Fitting a minibinder to a DinB-like protein

The surface this binder covers is mostly helical, a stretch of leucines, valines and aromatic rings interspersed with charged side chains. It belongs to a DinB-like domain-containing protein from unclassified Chloroflexota, and the 71-residue minibinder lays two helices and their connecting loop across it.

Target sequence: MNEVLGHLIESEKRGFFGRITRTIEQDRPIEEPWDQIAVARERRDCERMVMSLFMEWMGLRRRSLELVRSLTPGQLERACVHGKVGELRVKGLLHEWVHHDRNHTRQLLANVQARVWPHMANSQKFVGE

Starting binder: MTTFEDAKRLIREAALFSELFLEFFGKLIAVLVGLSASPPDEGDITPDEFERLDREWDRQEDRVRRRLASQ

A model of the two together, with the target as the first chain:
């Protein structure tokens, strides 16, 4: 769970809010891919409380919502140049943002299911021990 | 090129799904915190509770899809 939350936080900062902001403010900015493995290692998310990570993400998401709601049709056509993918338009970033959320919903549910499954798999508890 | 109306629809759709994810994620976190804070026999998430969370997600997503289809 903690690593998923850390990924969501960094993706929100770097891949969505940050990238959209730079793309509407600059003319065809160059956007490099970011090293998810190195960033996850540096964050040490397993050392933080789940609620703390969620609160950080929630604040970032609220800023992203404000940004998205302020976009104009002209801004949707603005583009950046990604070092791996090539041209990315703001409208494409919005599609990817929704897709990213839907994919991580299944991952988050799998984390909840994993905590339930040991109790569902006919595990026996020792009474009085 | 994106039409003016297509652009407004995309912005609304992205915002609605993002709000759905935020709201549902809050519910998931509340369940996970309850698991860690509760006694094993009172606070454990059951198979029925997991099924309710999964169906709640589907129900909320379907509501968003219907809202978009009516616009």
């Amino acid at each position: 769970m903690n690593e998923v939350l850390g990924h969501l936080i960094e993706s929100e900062k770097r891949g969505f809010f940050g990238r959209i902001t730079r793309t509407i403010e600059q003319d065809r900015p160059i956007e490099e891919p970011w090293d998810q493995i190195a960033v996850a290692r540096e964050r040490r998310d397993c050392e933080r409380m789940v609620m703390s990570l969620f609160m950080e993400w929630m604040g970032l998401r609220r800023r992203s919502l404000e940004l998205v709601r302020s976009l104009t049709p002209g801004q949707l056509e603005r583009a950046c140049v990604h070092g791996k993918v090539g041209e990315l338009r703001v409208k494409g970033l919005l599609h990817e943002w929704v897709h990213h959320d839907r994919n991580h919903t299944r991952q988050l549910l799998a984390n909840v299911q994993a905590r339930v499954w040991p109790h569902m798999a006919n595990s026996q508890k020792f009474v009085g021990e | 090129m994106t039409t003016f109306e297509d652009a407004k629809r995309l912005i609304r759709e992205a915002a609605l799904f993002s709000e759905l994810f935020l709201e549902f994620f809050g519910k998931l976190i509340a369940v996970l915190v309850g698991l860690s804070a509760s006694p094993p026999d009172e606070g454990d998430i059951t198979p029925d509770e997991f099924e309710r969370l999964d169906r709640e997600w589907d129900r909320q997503e379907d509501r968003v899809r219907r809202r978009l289809a009516s616009q």

Every structure and effect described here comes from a computer prediction of the interface, and none is measured. Each variant is built from and compared with the working design, the best so far.

How does binding respond to I45E, at a binder loop residue that rests on the target's V112 and V116? It is predicted to be severely impaired. No reliable pose emerges, but a charged carboxylate is probably a poor partner for two valines.

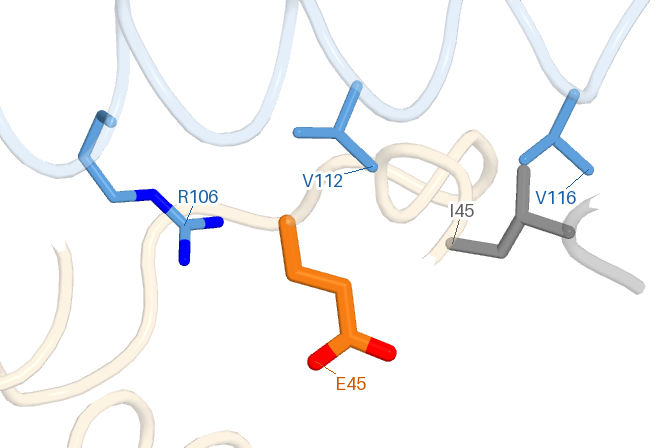
I45E laid onto the earlier pose, with the old side chain gray, the new one orange and target R106, V112 and V116 blue. The close-ups each come from a single predicted structure, whose polar contacts are dashed; a bond that most other predictions lack is treated as absent in the text.

The binder's F50, in the second helix, lies against target L109, V112 and Q113. Is binding up, down or flat after F50W? Down, in the prediction. The new contacts are uncertain, though the larger ring may fit this patch badly.

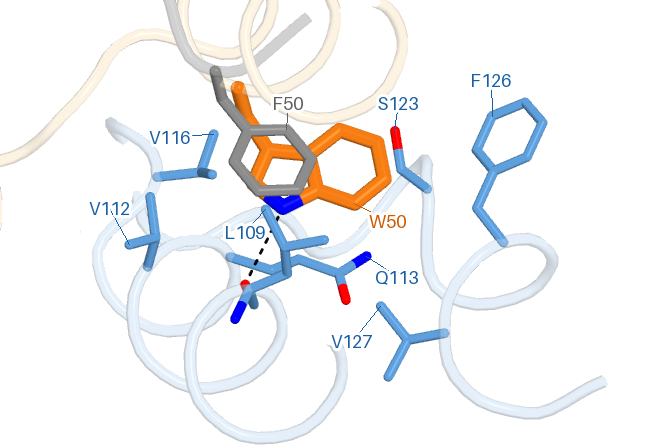
F50W near target L109, V112, Q113 and V116.

Is V33A, which shortens a first-helix side chain touching target M51, good or bad news? Bad news: predicted binding suffers. The binder's placement becomes unclear, perhaps because alanine cannot reach the methionine.

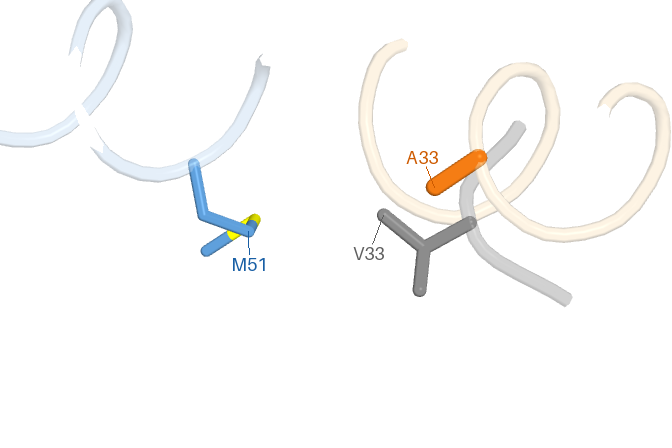
V33A beside target M51.

Binder A14 sits against target L94 and W97, binder P47 meets target V116, and binder E61 forms a salt bridge with target R102. Do A14K, P47L and E61Q together raise, lower or preserve binding? They lower predicted binding sharply and leave no dependable pose. A lysine crowded among nonpolar groups could be responsible, as could the lost charge pair.

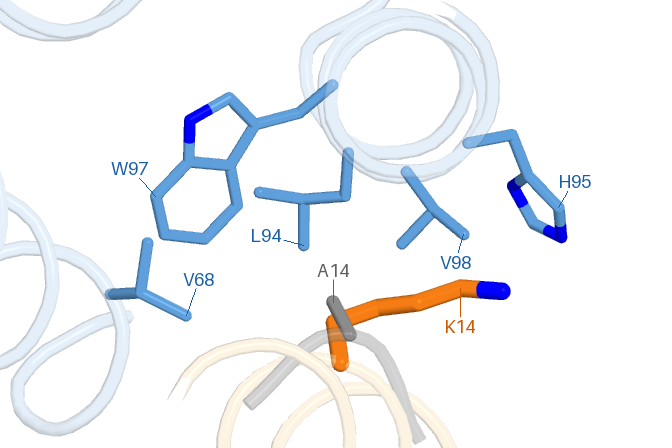
A14K near target L94, W97 and V98.

What comes of combining M1L, A14G and S18I? The binder's M1 only grazes target K91, its A14 meets target L94 and W97, and its S18 hydrogen-bonds to target R61 while touching L65 and W97. Modelled binding is greatly impaired, and the geometry is unresolved. Isoleucine cannot make serine's hydrogen bond and glycine tends to loosen helices, so either may contribute.

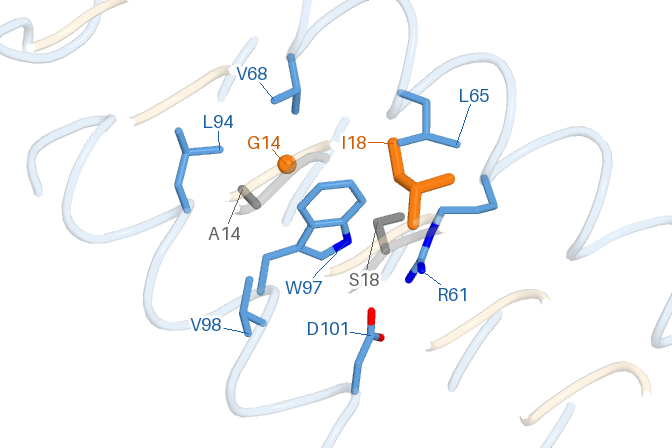
S18I and A14G laid onto the earlier pose, near target R61, L65, L94 and W97.

Up, down or flat after I29W, where the first helix touches target V50, M51 and F54? Predicted binding goes down. There is no trustworthy structure to inspect, but tryptophan may be too bulky here.

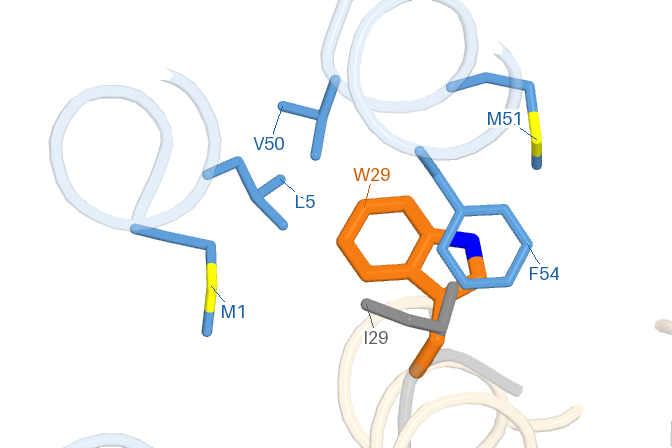
I29W with target V50, M51 and F54.

Are A14L, F21Y and E61P welcome news or not? They alter the binder's alanine against target L94 and W97, its ring among target W57, D101, T105 and L108, and its salt bridge to target R102. Binding is predicted to suffer badly, with no settled pose. Proline in a helix is a natural suspect, although the added bulk at the other two sites could also hurt.

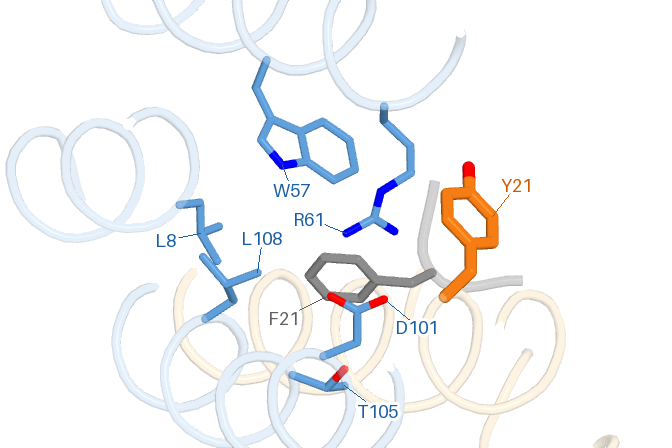
F21Y laid onto the earlier pose, among target W57, D101, T105 and L108.

Does F50L, replacing the ring against target L109, V112 and Q113, strengthen, weaken or preserve binding? It weakens computed binding. Leucine's contacts cannot be assigned, but being nonpolar is apparently not enough to stand in for phenylalanine in this design.

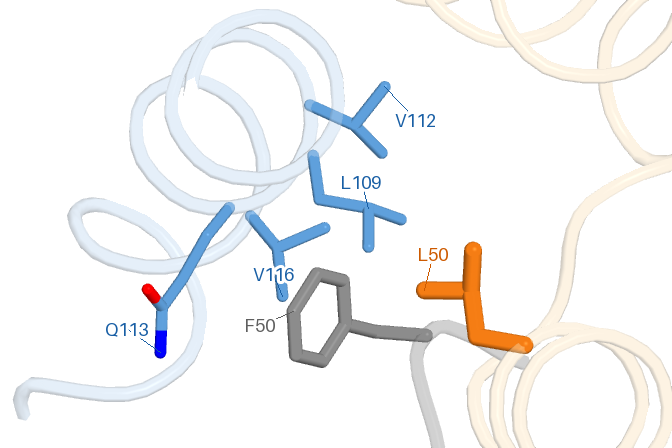
F50L laid onto the earlier pose, beside target L109, V112, Q113 and V116.

How does L28I fare, at a first-helix position touching target L108? Predicted binding is impaired, and the arrangement is in doubt. The two side chains are the same size, which suggests that shape matters: isoleucine branches closer to the backbone.

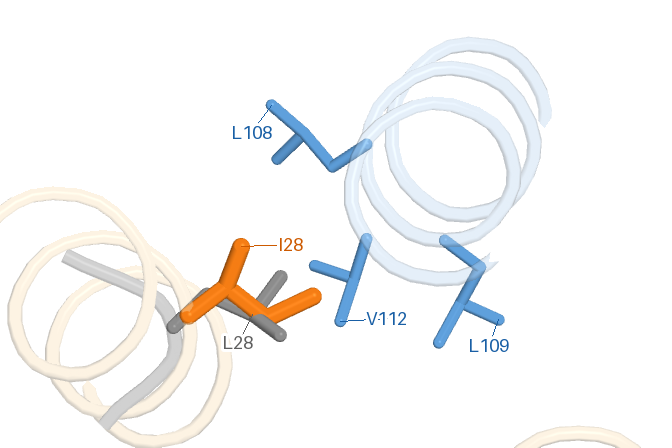
L28I near target L108, L109 and V112.

Binder E19 touches target L65 and pairs with R69, binder F21 nestles among target W57, D101, T105 and L108, and binder L53 brushes target V112. Does binding rise, fall or hold with E19I, F21Y and L53M? It falls steeply in the prediction, without a clear pose. Both variants containing F21Y do very poorly, but neither isolates it, and this one also removes a salt bridge.

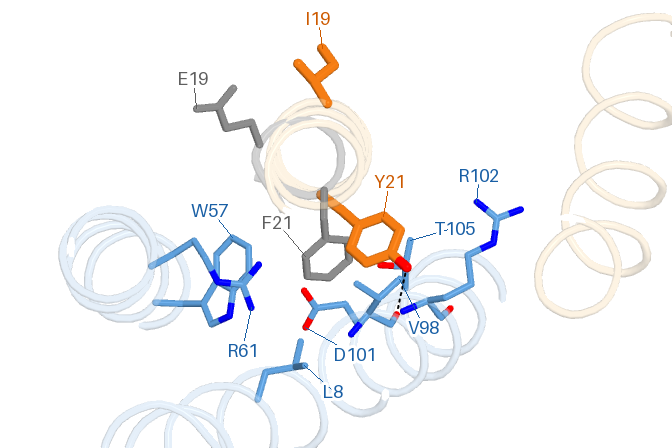
F21Y and E19I with target W57, R61, D101 and T105.

Is it good or bad news to combine L22F, E61D and R65S? The binder's L22 lies on target W57 and M58, while its E61 attracts target R102 and its R65 puts a like charge nearby. Bad news: modelled binding drops. The new contacts are unknown, but a bulkier ring or a shorter acid may outweigh any relief from repulsion.

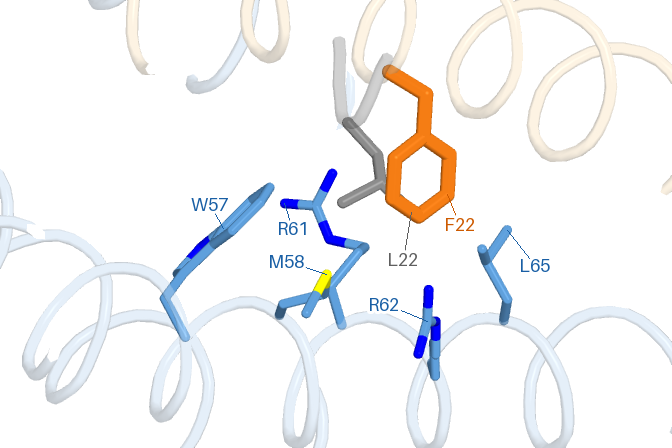
L22F laid onto the earlier pose, near target W57, M58 and R61.

Does I11W, at a first-helix residue tucked against target V68, L71 and L76, raise, lower or preserve binding? It lowers predicted binding greatly. The binder cannot be placed with confidence, plausibly because tryptophan overfills this nonpolar patch.

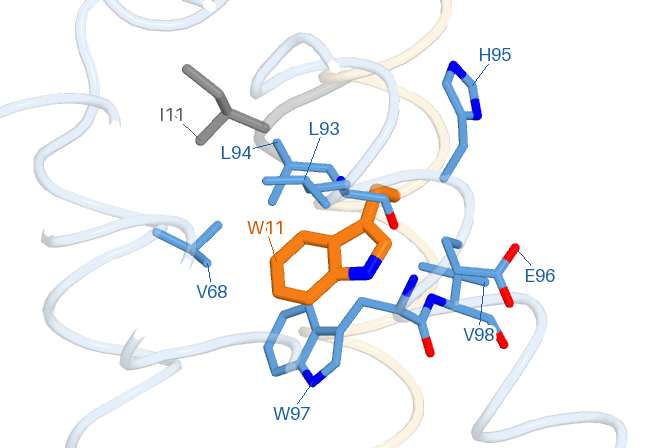
I11W laid onto the earlier pose, with target V68, L94 and W97.

What is the effect of F17R, L28E and I45Y? The original side chains cover target V98, L108, and the V112 and V116 pair, respectively. Expected binding is severely impaired, and no firm pose results. Putting two charges against nonpolar surface is a likely cause, though the tyrosine may share the blame.

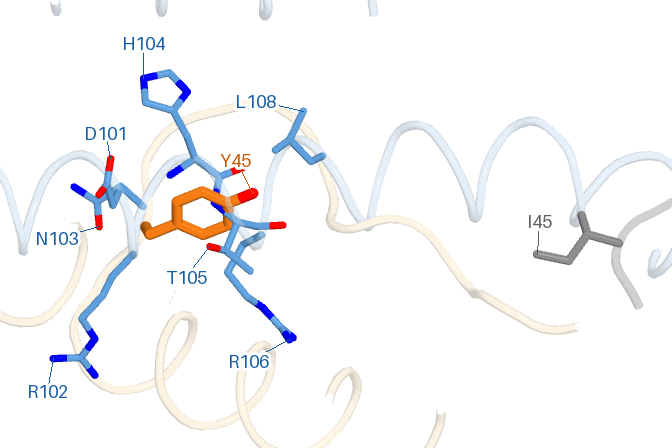
I45Y laid onto the earlier pose, with target R102, T105, R106 and L108.

Up, down or flat for P47L alone, replacing the proline on target V116? About flat, by prediction, so it is not kept. The leucine finds no steady partner, while binder L28 gains target L109 and binder I29 loses target V50. This tolerance points to A14K, E61Q or both as the trouble in the earlier combination.

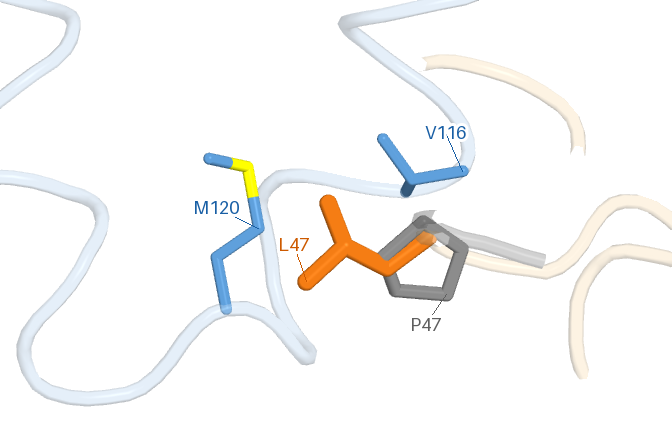
P47L beside target V116 and M120.

What news does F50V bring, at the ring resting on target L109, V112 and Q113? Predicted binding suffers, and the pose is uncertain. With tryptophan, leucine and valine all falling short, phenylalanine's size and shape seem to suit this working design.

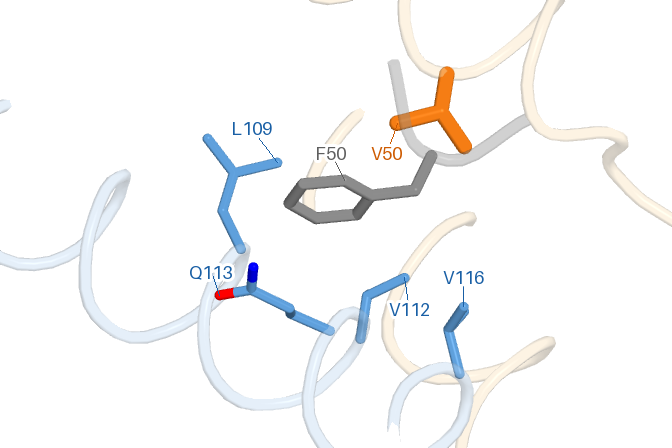
F50V laid onto the earlier pose, near target L109, V112, Q113 and V116.

The binder's L22 touches target W57 and M58, its own W57 touches target T105, and its Q60 has no steady partner. Do L22V, W57Y and Q60Y raise, lower or preserve binding? They raise predicted binding greatly, and all three enter the working design.

Binder V22 keeps the leucine's partners, Y57 reaches target L109 as well as T105, and Y60 lies against target R102 and T105. The binder's F50, L53 and V64 also gain target V116, L109 and R102, respectively, while its L10, E19 and L35 lose their packing on target H95, L65 and R115. The second helix appears to sit more snugly, perhaps because tyrosine rings suit this mixed polar and nonpolar surface, but no single substitution can be credited.

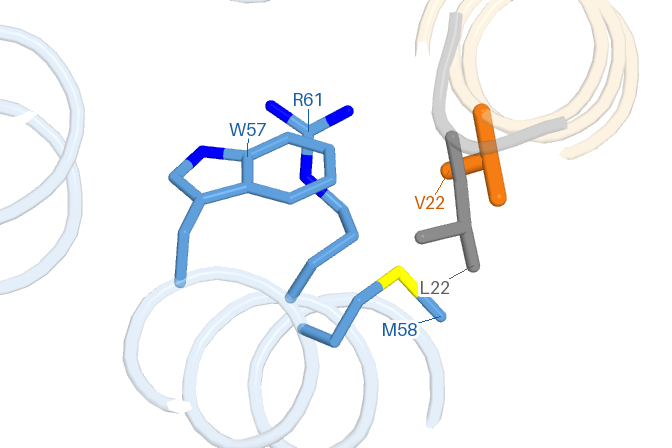
L22V with target W57, M58 and R61.

How does binding respond to L28V, I29V and F50K? Binder L28 now touches target L108 and V112, binder I29 meets target V50 and F54, and binder F50 spans target L109, V112, Q113 and V116. Predicted binding is essentially unchanged, so the working design stays.

Binder V28 makes only glancing contacts, V29 keeps just target F54, and binder L53 loses target L109. The new lysine lies along target V112, Q113 and V116 and hydrogen-bonds to Q113. That bond may offset the lost packing, or the remodelled second helix may make these positions more forgiving.

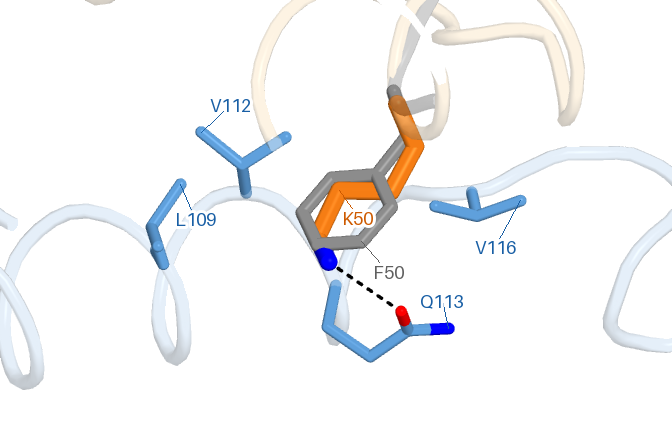
F50K near target L109, V112, Q113 and V116.

Is binding up, down or flat after A15I, where the first helix touches target R69? Up, in the prediction, and the substitution is kept. Isoleucine also rests on target R69 and may cover more of its hydrocarbon stem. Binder T2 gains target P73, and binder I45 adds a backbone hydrogen bond to target W117. However, binder E19 loses its salt bridge to target R69, and binder I11 and S18 lose target L76 and W97, respectively, so the contacts do not fully explain the gain.

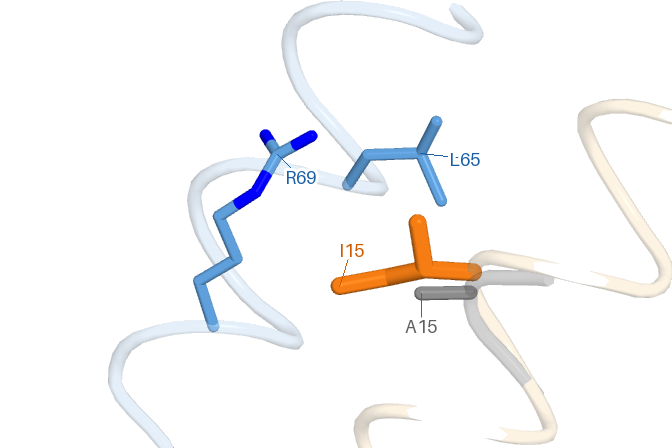
A15I beside target L65 and R69.

The best design overall carries A15I, L22V, W57Y and Q60Y. It has a confidently modelled interface and is predicted to bind far better than the start.

Final binder: MTTFEDAKRLIREAILFSELFVEFFGKLIAVLVGLSASPPDEGDITPDEFERLDREYDRYEDRVRRRLASQ

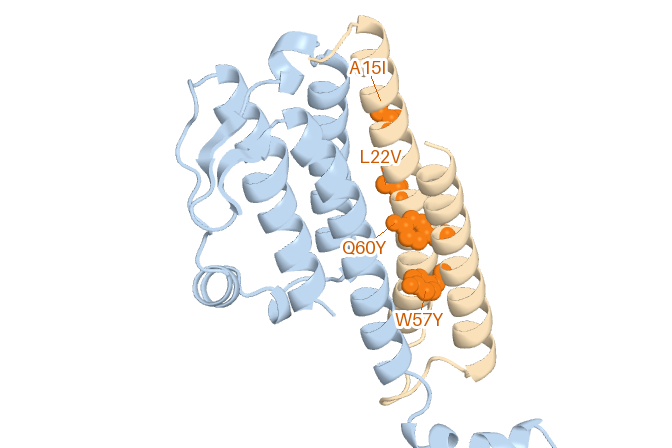
The final complex, with the target pale blue, the binder pale orange and the side chains changed by A15I, L22V, W57Y and Q60Y as orange spheres.

Against this target, the predictions favor a first helix with a closely fitted nonpolar face. Binder I11 covers target V68 and L71, binder I15 rests on target R69, and the rings of binder F21 and F25 both meet target W57 and L108. The binder's V22, L28, I29, L32 and V33 extend that face. Its small A14 and its S18, which hydrogen-bonds to target R61, look worth keeping, although they are only ever changed in combinations.

In the loop, the predictions favor nonpolar I45 against target V116, with backbone hydrogen bonds to target R115 and W117. On the second helix they favor Y57 and Y60, introduced together with V22, over target R102, T105, R106 and L109, while binder E61 retains its salt bridge. Binder position 50 suits phenylalanine, though lysine is tolerated in one combination.

The predictions disfavor tryptophan at binder positions 11, 29 and 50, leucine or valine at 50, isoleucine at 28, alanine at 33 and a negative charge at 45.